# Fitting a nanobody to a glycerol dehydratase reactivase subunit

The surface to be covered is a helix, the neighbouring strands and a loop, with hydrophobic side chains lying among acidic ones. It belongs to our target, a glycerol dehydratase reactivase beta/small subunit family protein from Clostridiaceae.

Target sequence: MKTKRPVIKVFVTKTSEAFLKEVLAGIEEEGVLYEVESCEYGSAKDLATIAAAESLLETGIGIDKEFACITICKLPKNSALQSYSCLDNAQLRLAGSNAARIIKGLPLKY

Starting nanobody: QVQLAESGGGLVQPGGSLRLSCSASGGDSDALYNGWYRQAPGKQRELVASIAFIRRGRTNYADSVKGRFTISRDNVEKRVYLEMNNLKPEDTAVYYCNAIFSGNEYWGQGTQVTVSS

This is the structural model for those sequences.
């Protein structure tokens, strides 16, 4: 019998996996579970949207070469809640920590 | 600009089968993700089946439909199907086609499926 876990889903393109470490560290700092999937293609926004659709926590992170994006299923059509530049490790850390803080109902970091 | 249209709904006896179809018009690319959702009266819309092309066509199913329902896509005709077998009264709902194209999410208007003896 399969049981799905309530996790943040993190979708990343195969060419962007170098950015994962910092994003995941941000989620781990906040004590929320996650699962990572490598994707063949897609923008960070599209990846986040699909990841959120597959997450029991209704929260997804998408990572491409330029951005890490957070999306929540229940938001209006302006679906990219937050976008964080992959040029800055501090931004990548915030993407992870803020996704977790949204789930916990905590204020976002800046 | 993209419009989704469902077809194939109807009234069927328990144990019967239906095939839902979803077509897309107004788009110039293939969807990244397709889903079938359903909503019974008084309930929230729930995911029934999905297919993610960004993950090489990986499918997912709600536990309540595993082994009975199959999602697929015909990339040439740009149609998404939901094959529903061994239908139960609990499957009665309005079924909605969902698609995510680059940057946008789209929904059909829904098709009624009623399973009743």
């Amino acid at each position: 019998m399969k049981t799905k876990r309530p996790v943040i889903k993190v979708f990343v393109t195969k060419t962007s996996e170098a950015f994962l470490k910092e994003v995941l560290a941000g989620i781990e700092e906040e004590g929320v579970l996650y699962e990572v999937e490598s994707c063949e293609y897609g923008s960070a926004k599209d990846l986040a949207t699909i990841a959120a659709a597959e997450s029991l926590l209704e929260t997804g992170i998408g990572i491409d070469k330029e951005f890490a994006c957070i999306t929540i299923c229940k938001l209006p059509k302006n679906s990219a809640l937050q976008s964080y530049s992959c040029l800055d490790n501090a931004q990548l850390r915030l993407a992870g920590s803020n996704a977790a803080r949204i789930i916990k109902g905590l204020p976002l970091k800046y | 600009q993209v419009q989704l249209a469902e077809s194939g709904g109807g009234l069927v006896q328990p144990g019967g089968s239906l095939r839902l179809s979803c077509s897309a018009s107004g788009g110039d690319s293939d969807a990244l993700y397709n889903g079938w959702y359903r909503q019974a009266p008084g309930k929230q819309r729930e995911l029934v089946a999905s297919i993610a092309f960004i993950r090489r066509g990986r499918t997912n199913y709600a536990d309540s439909v595993k082994g009975r329902f199959t999602i697929s896509r015909d990339n040439v005709e740009k149609r998404v199907y939901l094959e529903m077998n061994n239908l139960k009264p609990e499957d009665t709902a309005v079924y909605y086609c969902n698609a995510i194209f680059s940057g946008n999410e789209y929904w059909g208007q829904g098709t009624q499926v009623t399973v009743s003896s």

All structures and binding changes here come from a model's predictions, not from measurement. Numbering is sequential along each chain, without antibody conventions. Mutations are always in the binder, and each mutant is built on and compared with the template, the best design so far.

## 1. Y33K

Problem: Should we prioritize Y33K when choosing binders to make?

Solution: No, predicted binding falls sharply. Binder Y33, in CDR1, rests against target I50, and with lysine the model cannot place the nanobody reliably. A flexible, charged chain is probably a poor cover for this hydrophobic spot.

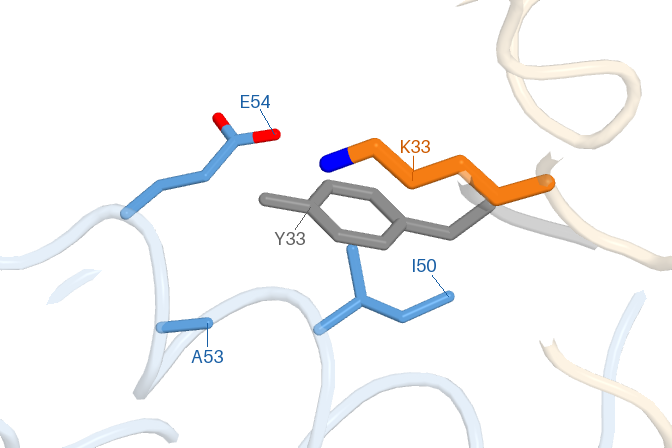
Y33K near target I50, A53 and E54, with the old side chain gray, the new one orange and target residues blue. The close-ups each come from a single predicted structure, whose polar contacts are dashed; the text goes by what most predictions agree on, which may be fewer bonds.

## 2. F53Q, I100M, S102D

Problem: Are F53Q, I100M and S102D together likely to strengthen binding?

Solution: No, they probably weaken it greatly, leaving the pose uncertain. In the template, CDR3's I100 lies against target T49 and I50, while F53 and S102 only graze target Y41 and D46. Losing isoleucine's shape may matter, but the three effects cannot be separated.

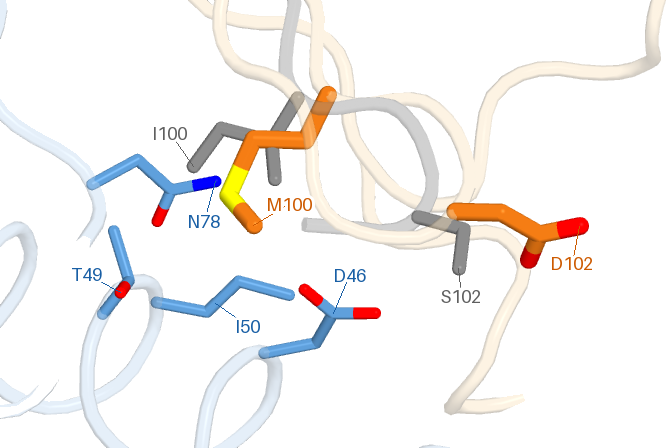
I100M and S102D near target D46, T49, I50 and N78.

## 3. Y33F, R55Y, I100A, G103A

Problem: If we introduce Y33F, R55Y, I100A and G103A, does binding go down?

Solution: Yes, it is predicted to drop steeply, with no dependable pose. CDR2's R55 normally lies across target F11 and C39 and forms salt bridges with E37 and E54, which tyrosine cannot do. The other mutations disturb contacts with the target helix, so blame is unassigned.

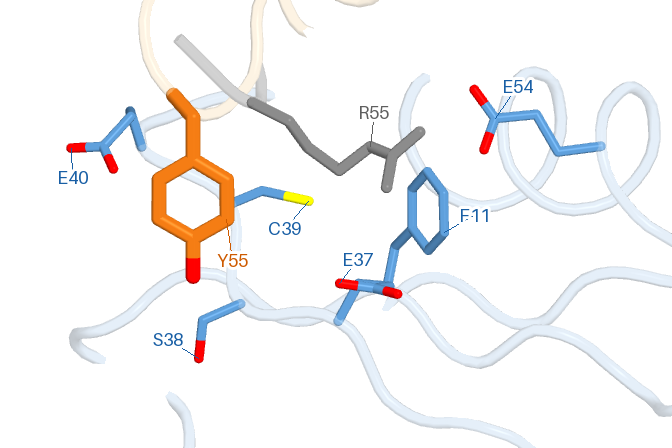
R55Y, laid onto the template's pose, near target F11, E37, S38, C39, E40 and E54.

## 4. L32W, Y33I, F53I, R58K

Problem: Evaluate L32W, Y33I, F53I and R58K: better binder, worse or equivalent?

Solution: Much worse, by prediction, and the placement is unclear. The template's L32 sits against target Y41 and D46, and its R58 pairs with target E37. Tryptophan could crowd the first site while isoleucine removes the ring over I50, though neither is tested alone.

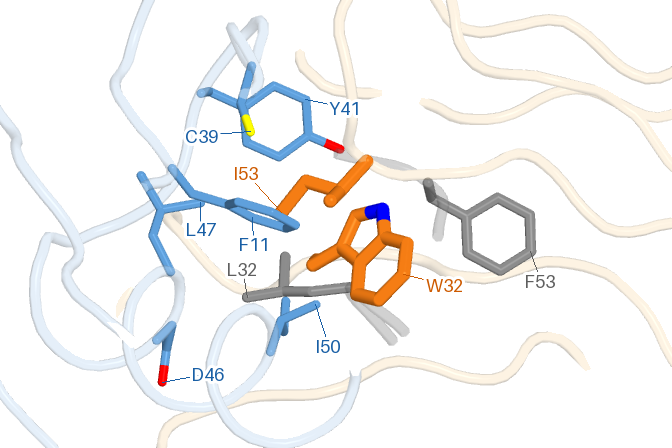
L32W and F53I near target F11, C39, Y41, D46, L47 and I50.

## 5. L32R, I54H, S102K

Problem: Does the combination L32R, I54H and S102K deserve priority?

Solution: No, computed binding falls heavily and no trustworthy pose emerges. Binder I54 nestles among target F11, C39, Y41 and I50, with L32 also meeting Y41. Polar replacements plausibly suit this hydrophobic patch badly.

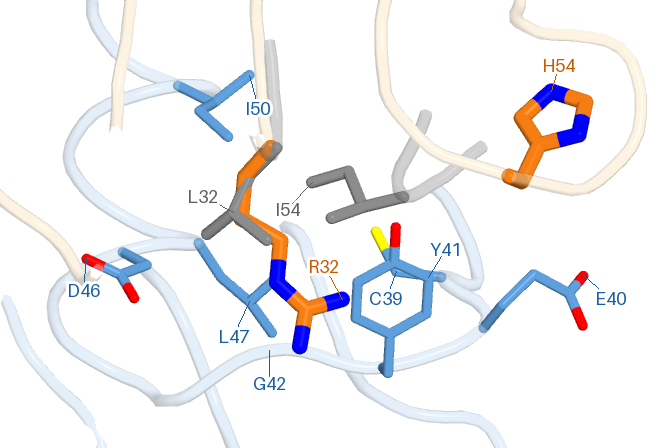
I54H and L32R, laid onto the template's pose, near target C39, E40, Y41, G42, D46, L47 and I50.

## 6. Y33V

Problem: Is Y33V likely to strengthen binding?

Solution: No, a large loss is predicted, and the model cannot settle on a pose. Valine is hydrophobic but short, which suggests that covering target I50 also takes reach or a broad ring.

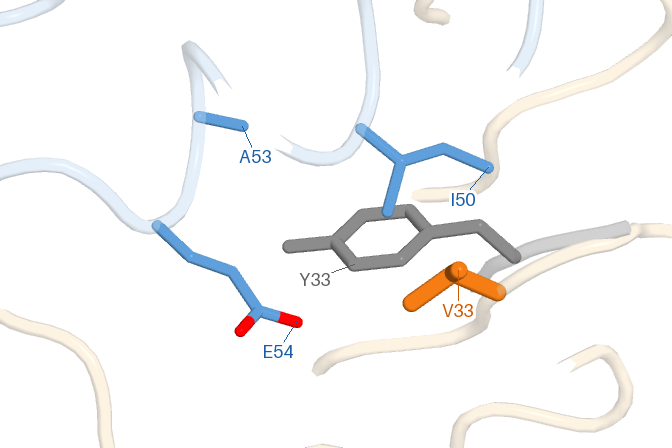
Y33V near target I50, A53 and E54.

## 7. G103R

Problem: So if we introduce G103R, does binding go down?

Solution: Yes, predicted binding drops. This CDR3 position keeps its backbone hydrogen bond to target D46, and binder N60 gains one to target K4. The contacts do not explain the loss; perhaps the loop needs glycine's flexibility.

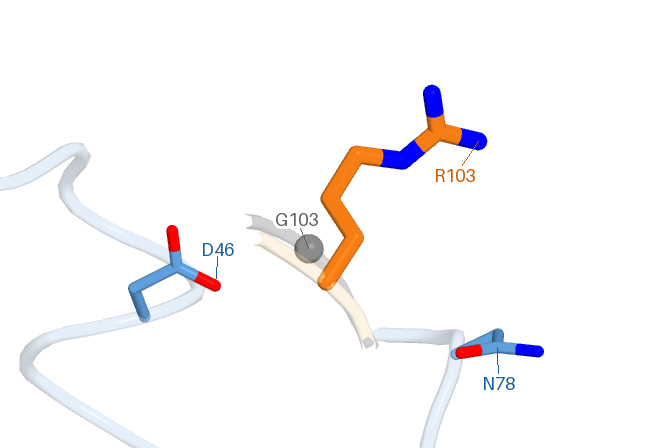
G103R near target D46 and N78.

## 8. I54L

Problem: Is I54L better, worse or equivalent?

Solution: A worse binder, the model predicts. Leucine keeps target C39, Y41, I50 and the backbone hydrogen bond with E40, but trades F11 for L47. Binder Y61 adds a backbone hydrogen bond to target K4. With hydrophobicity so similar, shape may be responsible.

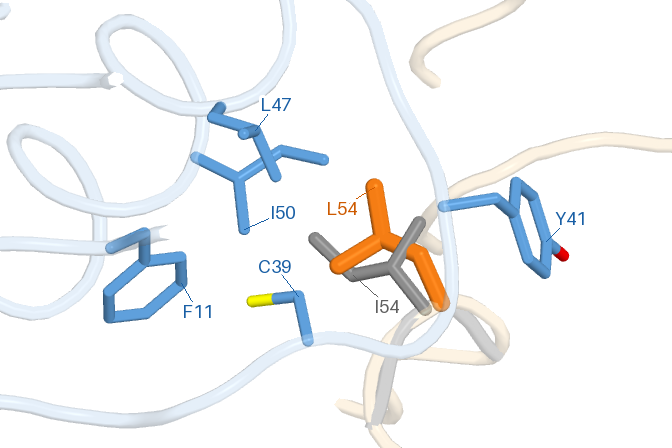
I54L near target F11, C39, Y41, L47 and I50.

## 9. I54V

Problem: Should we prioritize I54V?

Solution: Yes, predicted binding rises, and this becomes the template. Valine also trades target F11 for L47 and keeps the other contacts. Leucine has the same partners, so those cannot explain the difference. The smaller side chain may sit more comfortably.

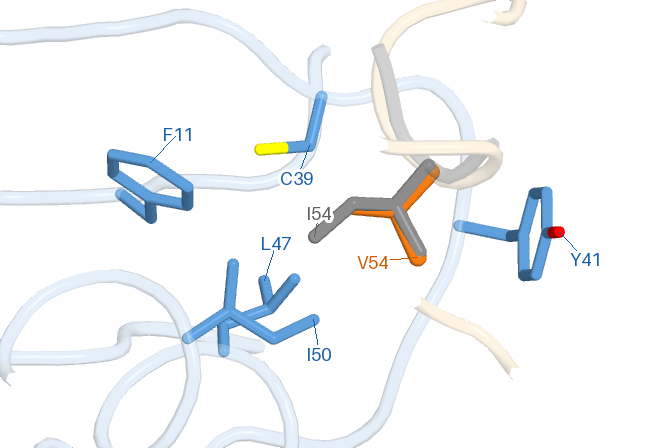
I54V near target F11, C39, Y41, L47 and I50.

## 10. L32Y, R56N, I100Y

Problem: Are L32Y, R56N and I100Y likely to strengthen binding?

Solution: No, they probably weaken it severely, and the pose becomes unreliable. Rings replace aliphatic side chains against target Y41 and D46, and against T49 and I50. Asparagine cannot keep R56's salt bridge with target E40. Crowding is one possible cause.

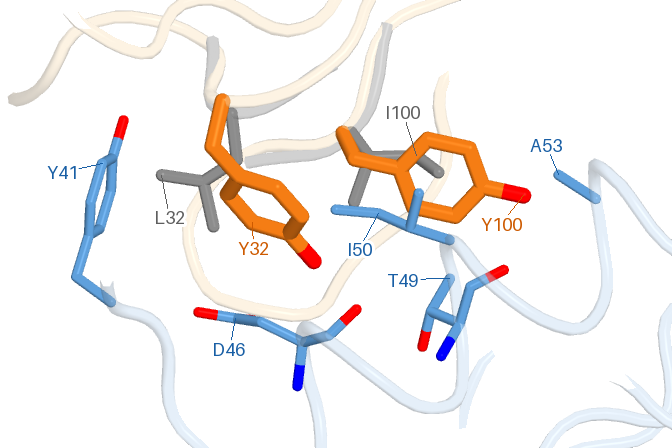
L32Y and I100Y, laid onto the template's pose, near target Y41, D46, T49, I50 and A53.

## 11. Y33E

Problem: If we introduce Y33E, does binding go down?

Solution: Yes, the predicted drop is large, with no convincing placement. The template's Y33 now touches both I50 and E54 of the target. Glutamate presumably covers the first poorly and repels the second.

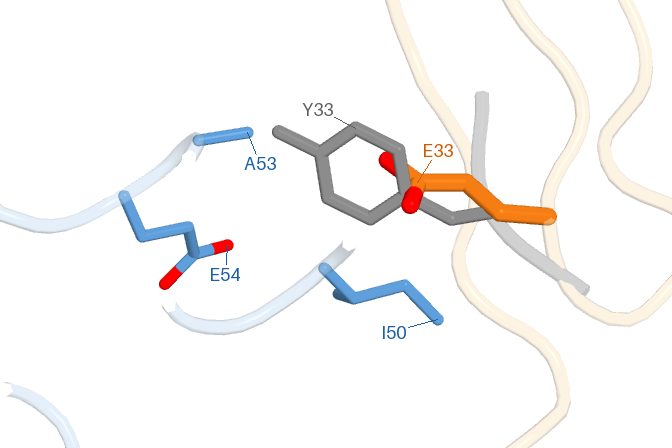
Y33E near target I50, A53 and E54.

## 12. Y33W, A52N, S102D

Problem: Evaluate Y33W, A52N and S102D: better, worse or equivalent?

Solution: A better binder in the model, so all three carry forward. W33 spreads over target I50, A53 and E54 and hydrogen-bonds to E54. N52 bonds to E54 too, where alanine hardly reached, and D102 makes a backbone hydrogen bond to target D46. These gains apparently outweigh binder R55's lost salt bridge with E54, although no single mutation can claim the credit.

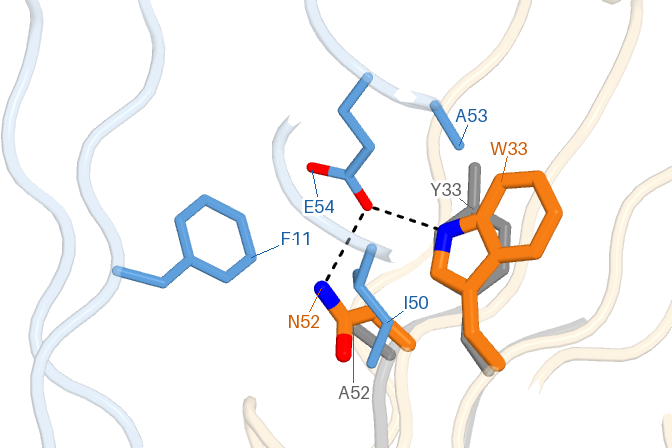
Y33W and A52N near target F11, I50, A53 and E54.

## 13. V54L, R56F, F101Y

Problem: Should V54L, R56F and F101Y be high on our list?

Solution: No, predicted binding falls a long way and the pose is doubtful. Leucine enlarges the side chain in the hydrophobic patch, phenylalanine cannot form a salt bridge with target E40, and tyrosine alters a glancing contact with D46. The cause remains unresolved.

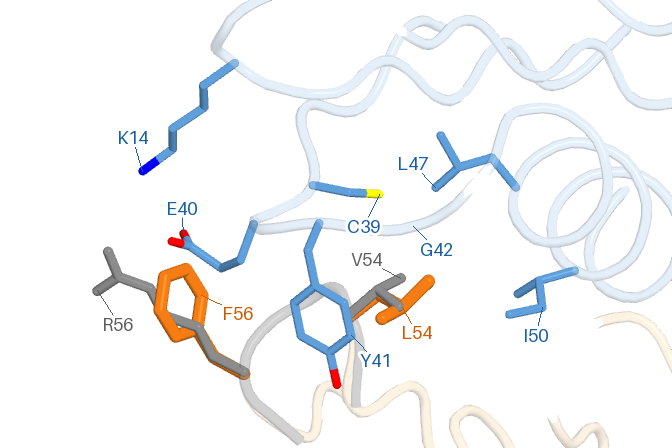
V54L and R56F near target K14, C39, E40, Y41, G42, L47 and I50.

## 14. R56G

Problem: Is R56G likely to strengthen binding?

Solution: No, it is probably neutral, and the template stays. Glycine gives up the salt bridge and nearly all contact with target E40, but also removes a positive charge near target K14. The two effects may cancel.

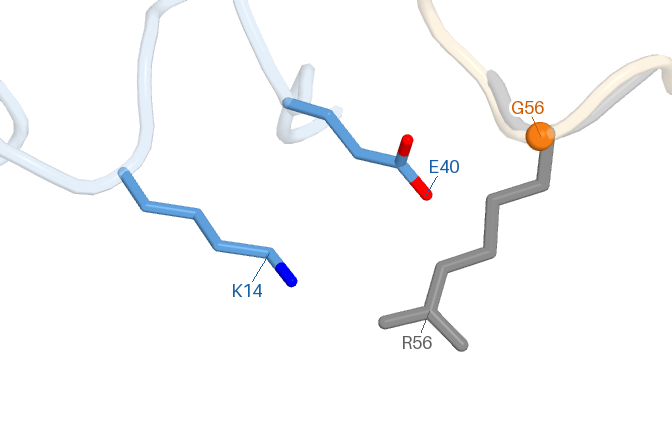
R56G near target K14 and E40.

## 15. V54L, R55K, D102E

Problem: So with V54L, R55K and D102E, does binding go down?

Solution: No, predicted binding holds steady, and the template is unchanged. L54 loses target L47. K55 loses F11 but keeps the E37 salt bridge and bonds to the S38 backbone. E102 loses the hydrogen bond to D46 and sits near its like charge. Binder R58 gains salt bridges with target E37 and E54, possibly compensating.

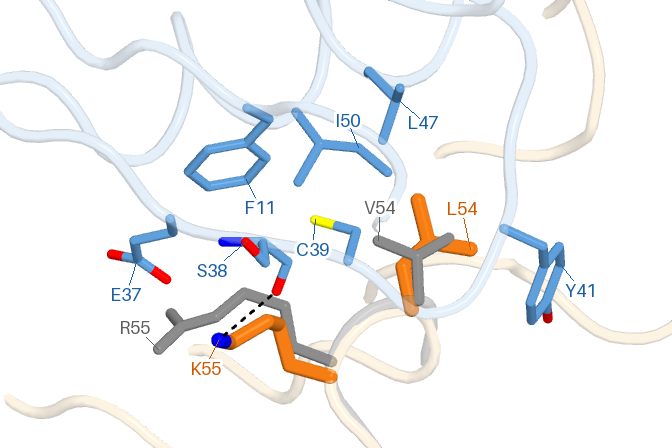
V54L and R55K near target F11, E37, S38, C39, Y41, L47 and I50.

## 16. V54I

Problem: Is V54I better, worse or equivalent?

Solution: Worse, according to the prediction. Isoleucine loses target L47, and neighbouring binder R55 loses target F11. One extra carbon seems enough to disturb how CDR2 sits.

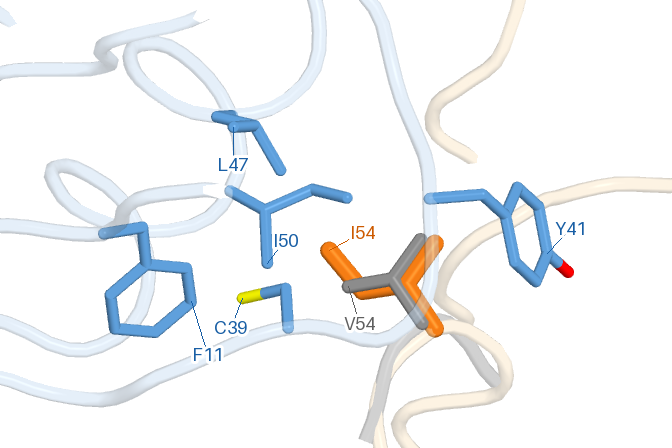
V54I near target F11, C39, Y41, L47 and I50.

## 17. F53L, R56G, F101I, E105S

Problem: Should we prioritize F53L, R56G, F101I and E105S?

Solution: Yes, computed binding rises, and all four enter the template. L53 still just brushes target Y41, and G56 nearly lets go of E40. I101 and S105 shed faint contacts, with target D46 and around A53 and P76 respectively. Binder N104 gains a hydrogen bond to target K45, while D102 loses its bond to D46. Smaller side chains may let CDR3 settle. R56G alone is neutral, and the others are not isolated.

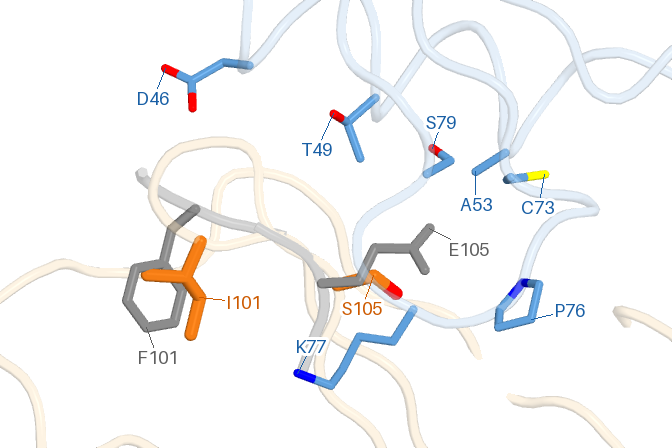
E105S and F101I near target D46, T49, A53, C73, P76, K77 and S79.

## 18. V54G

Problem: Is V54G likely to strengthen binding?

Solution: No, it probably weakens it drastically. The backbone bond with target E40 survives, but packing against C39, Y41, L47 and I50 vanishes. Binder N52 loses target E54, and R55 loses F11. New contacts, from binder L32 to target I50 and W107 to the P76 backbone, apparently cannot make up for the emptied patch.

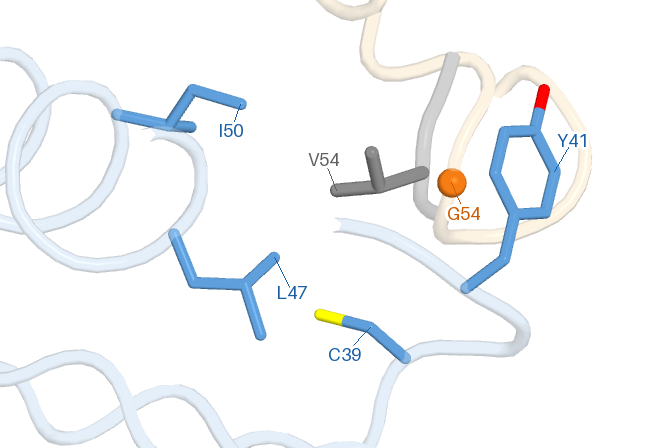
V54G near target C39, Y41, L47 and I50.

## 19. W33M, G103V, S105Y

Problem: If we introduce W33M, G103V and S105Y, does binding go down?

Solution: Yes, it plunges in the prediction, and no reliable pose remains. Methionine lacks tryptophan's ring and its hydrogen bond to target E54. Valine may strain a backbone that bonds to target D46 and T49, and tyrosine adds bulk where serine makes no lasting contact. Any of them could contribute.

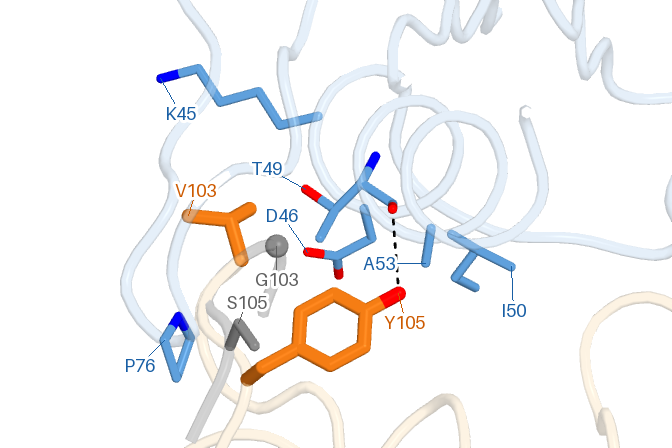
G103V and S105Y near target K45, D46, T49, I50, A53 and P76.

## What this target wants

The best design is mutant 17, carrying Y33W, A52N, F53L, I54V, R56G, F101I, S102D and E105S. It has a confidently modelled interface and is predicted to bind far better than the start.

Final nanobody: QVQLAESGGGLVQPGGSLRLSCSASGGDSDALWNGWYRQAPGKQRELVASINLVRGGRTNYADSVKGRFTISRDNVEKRVYLEMNNLKPEDTAVYYCNAIIDGNSYWGQGTQVTVSS

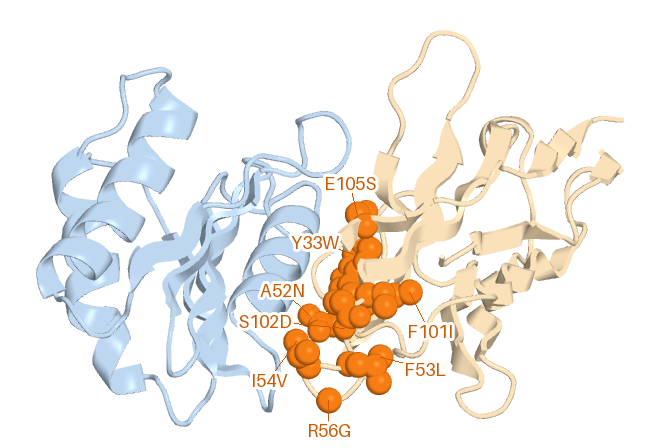
The final complex, with the target pale blue, the binder pale orange and side chains that differ from the start as orange spheres.

The predictions favor a compact hydrophobic side chain at binder position 54. Valine fits among target C39, Y41, L47 and I50 while its backbone bonds with E40. Glycine appears too small, and isoleucine and leucine fit less well, although leucine is tolerated in one combination.

At binder position 33, they favor a large aromatic ring over target I50. The best design uses tryptophan, which joins N52 in hydrogen-bonding to target E54. Position 55 keeps a positive charge for target E37, whereas the charge at 56 is dispensable.

Binder L32 and I100 supply aliphatic contacts with target Y41 and the helix, though neither is tested alone. In CDR3, G103 bonds through its backbone to target D46 and T49, and N104 reaches K45. The predictions argue against charged or short side chains at 33, an empty position 54, and replacing the glycine at 103.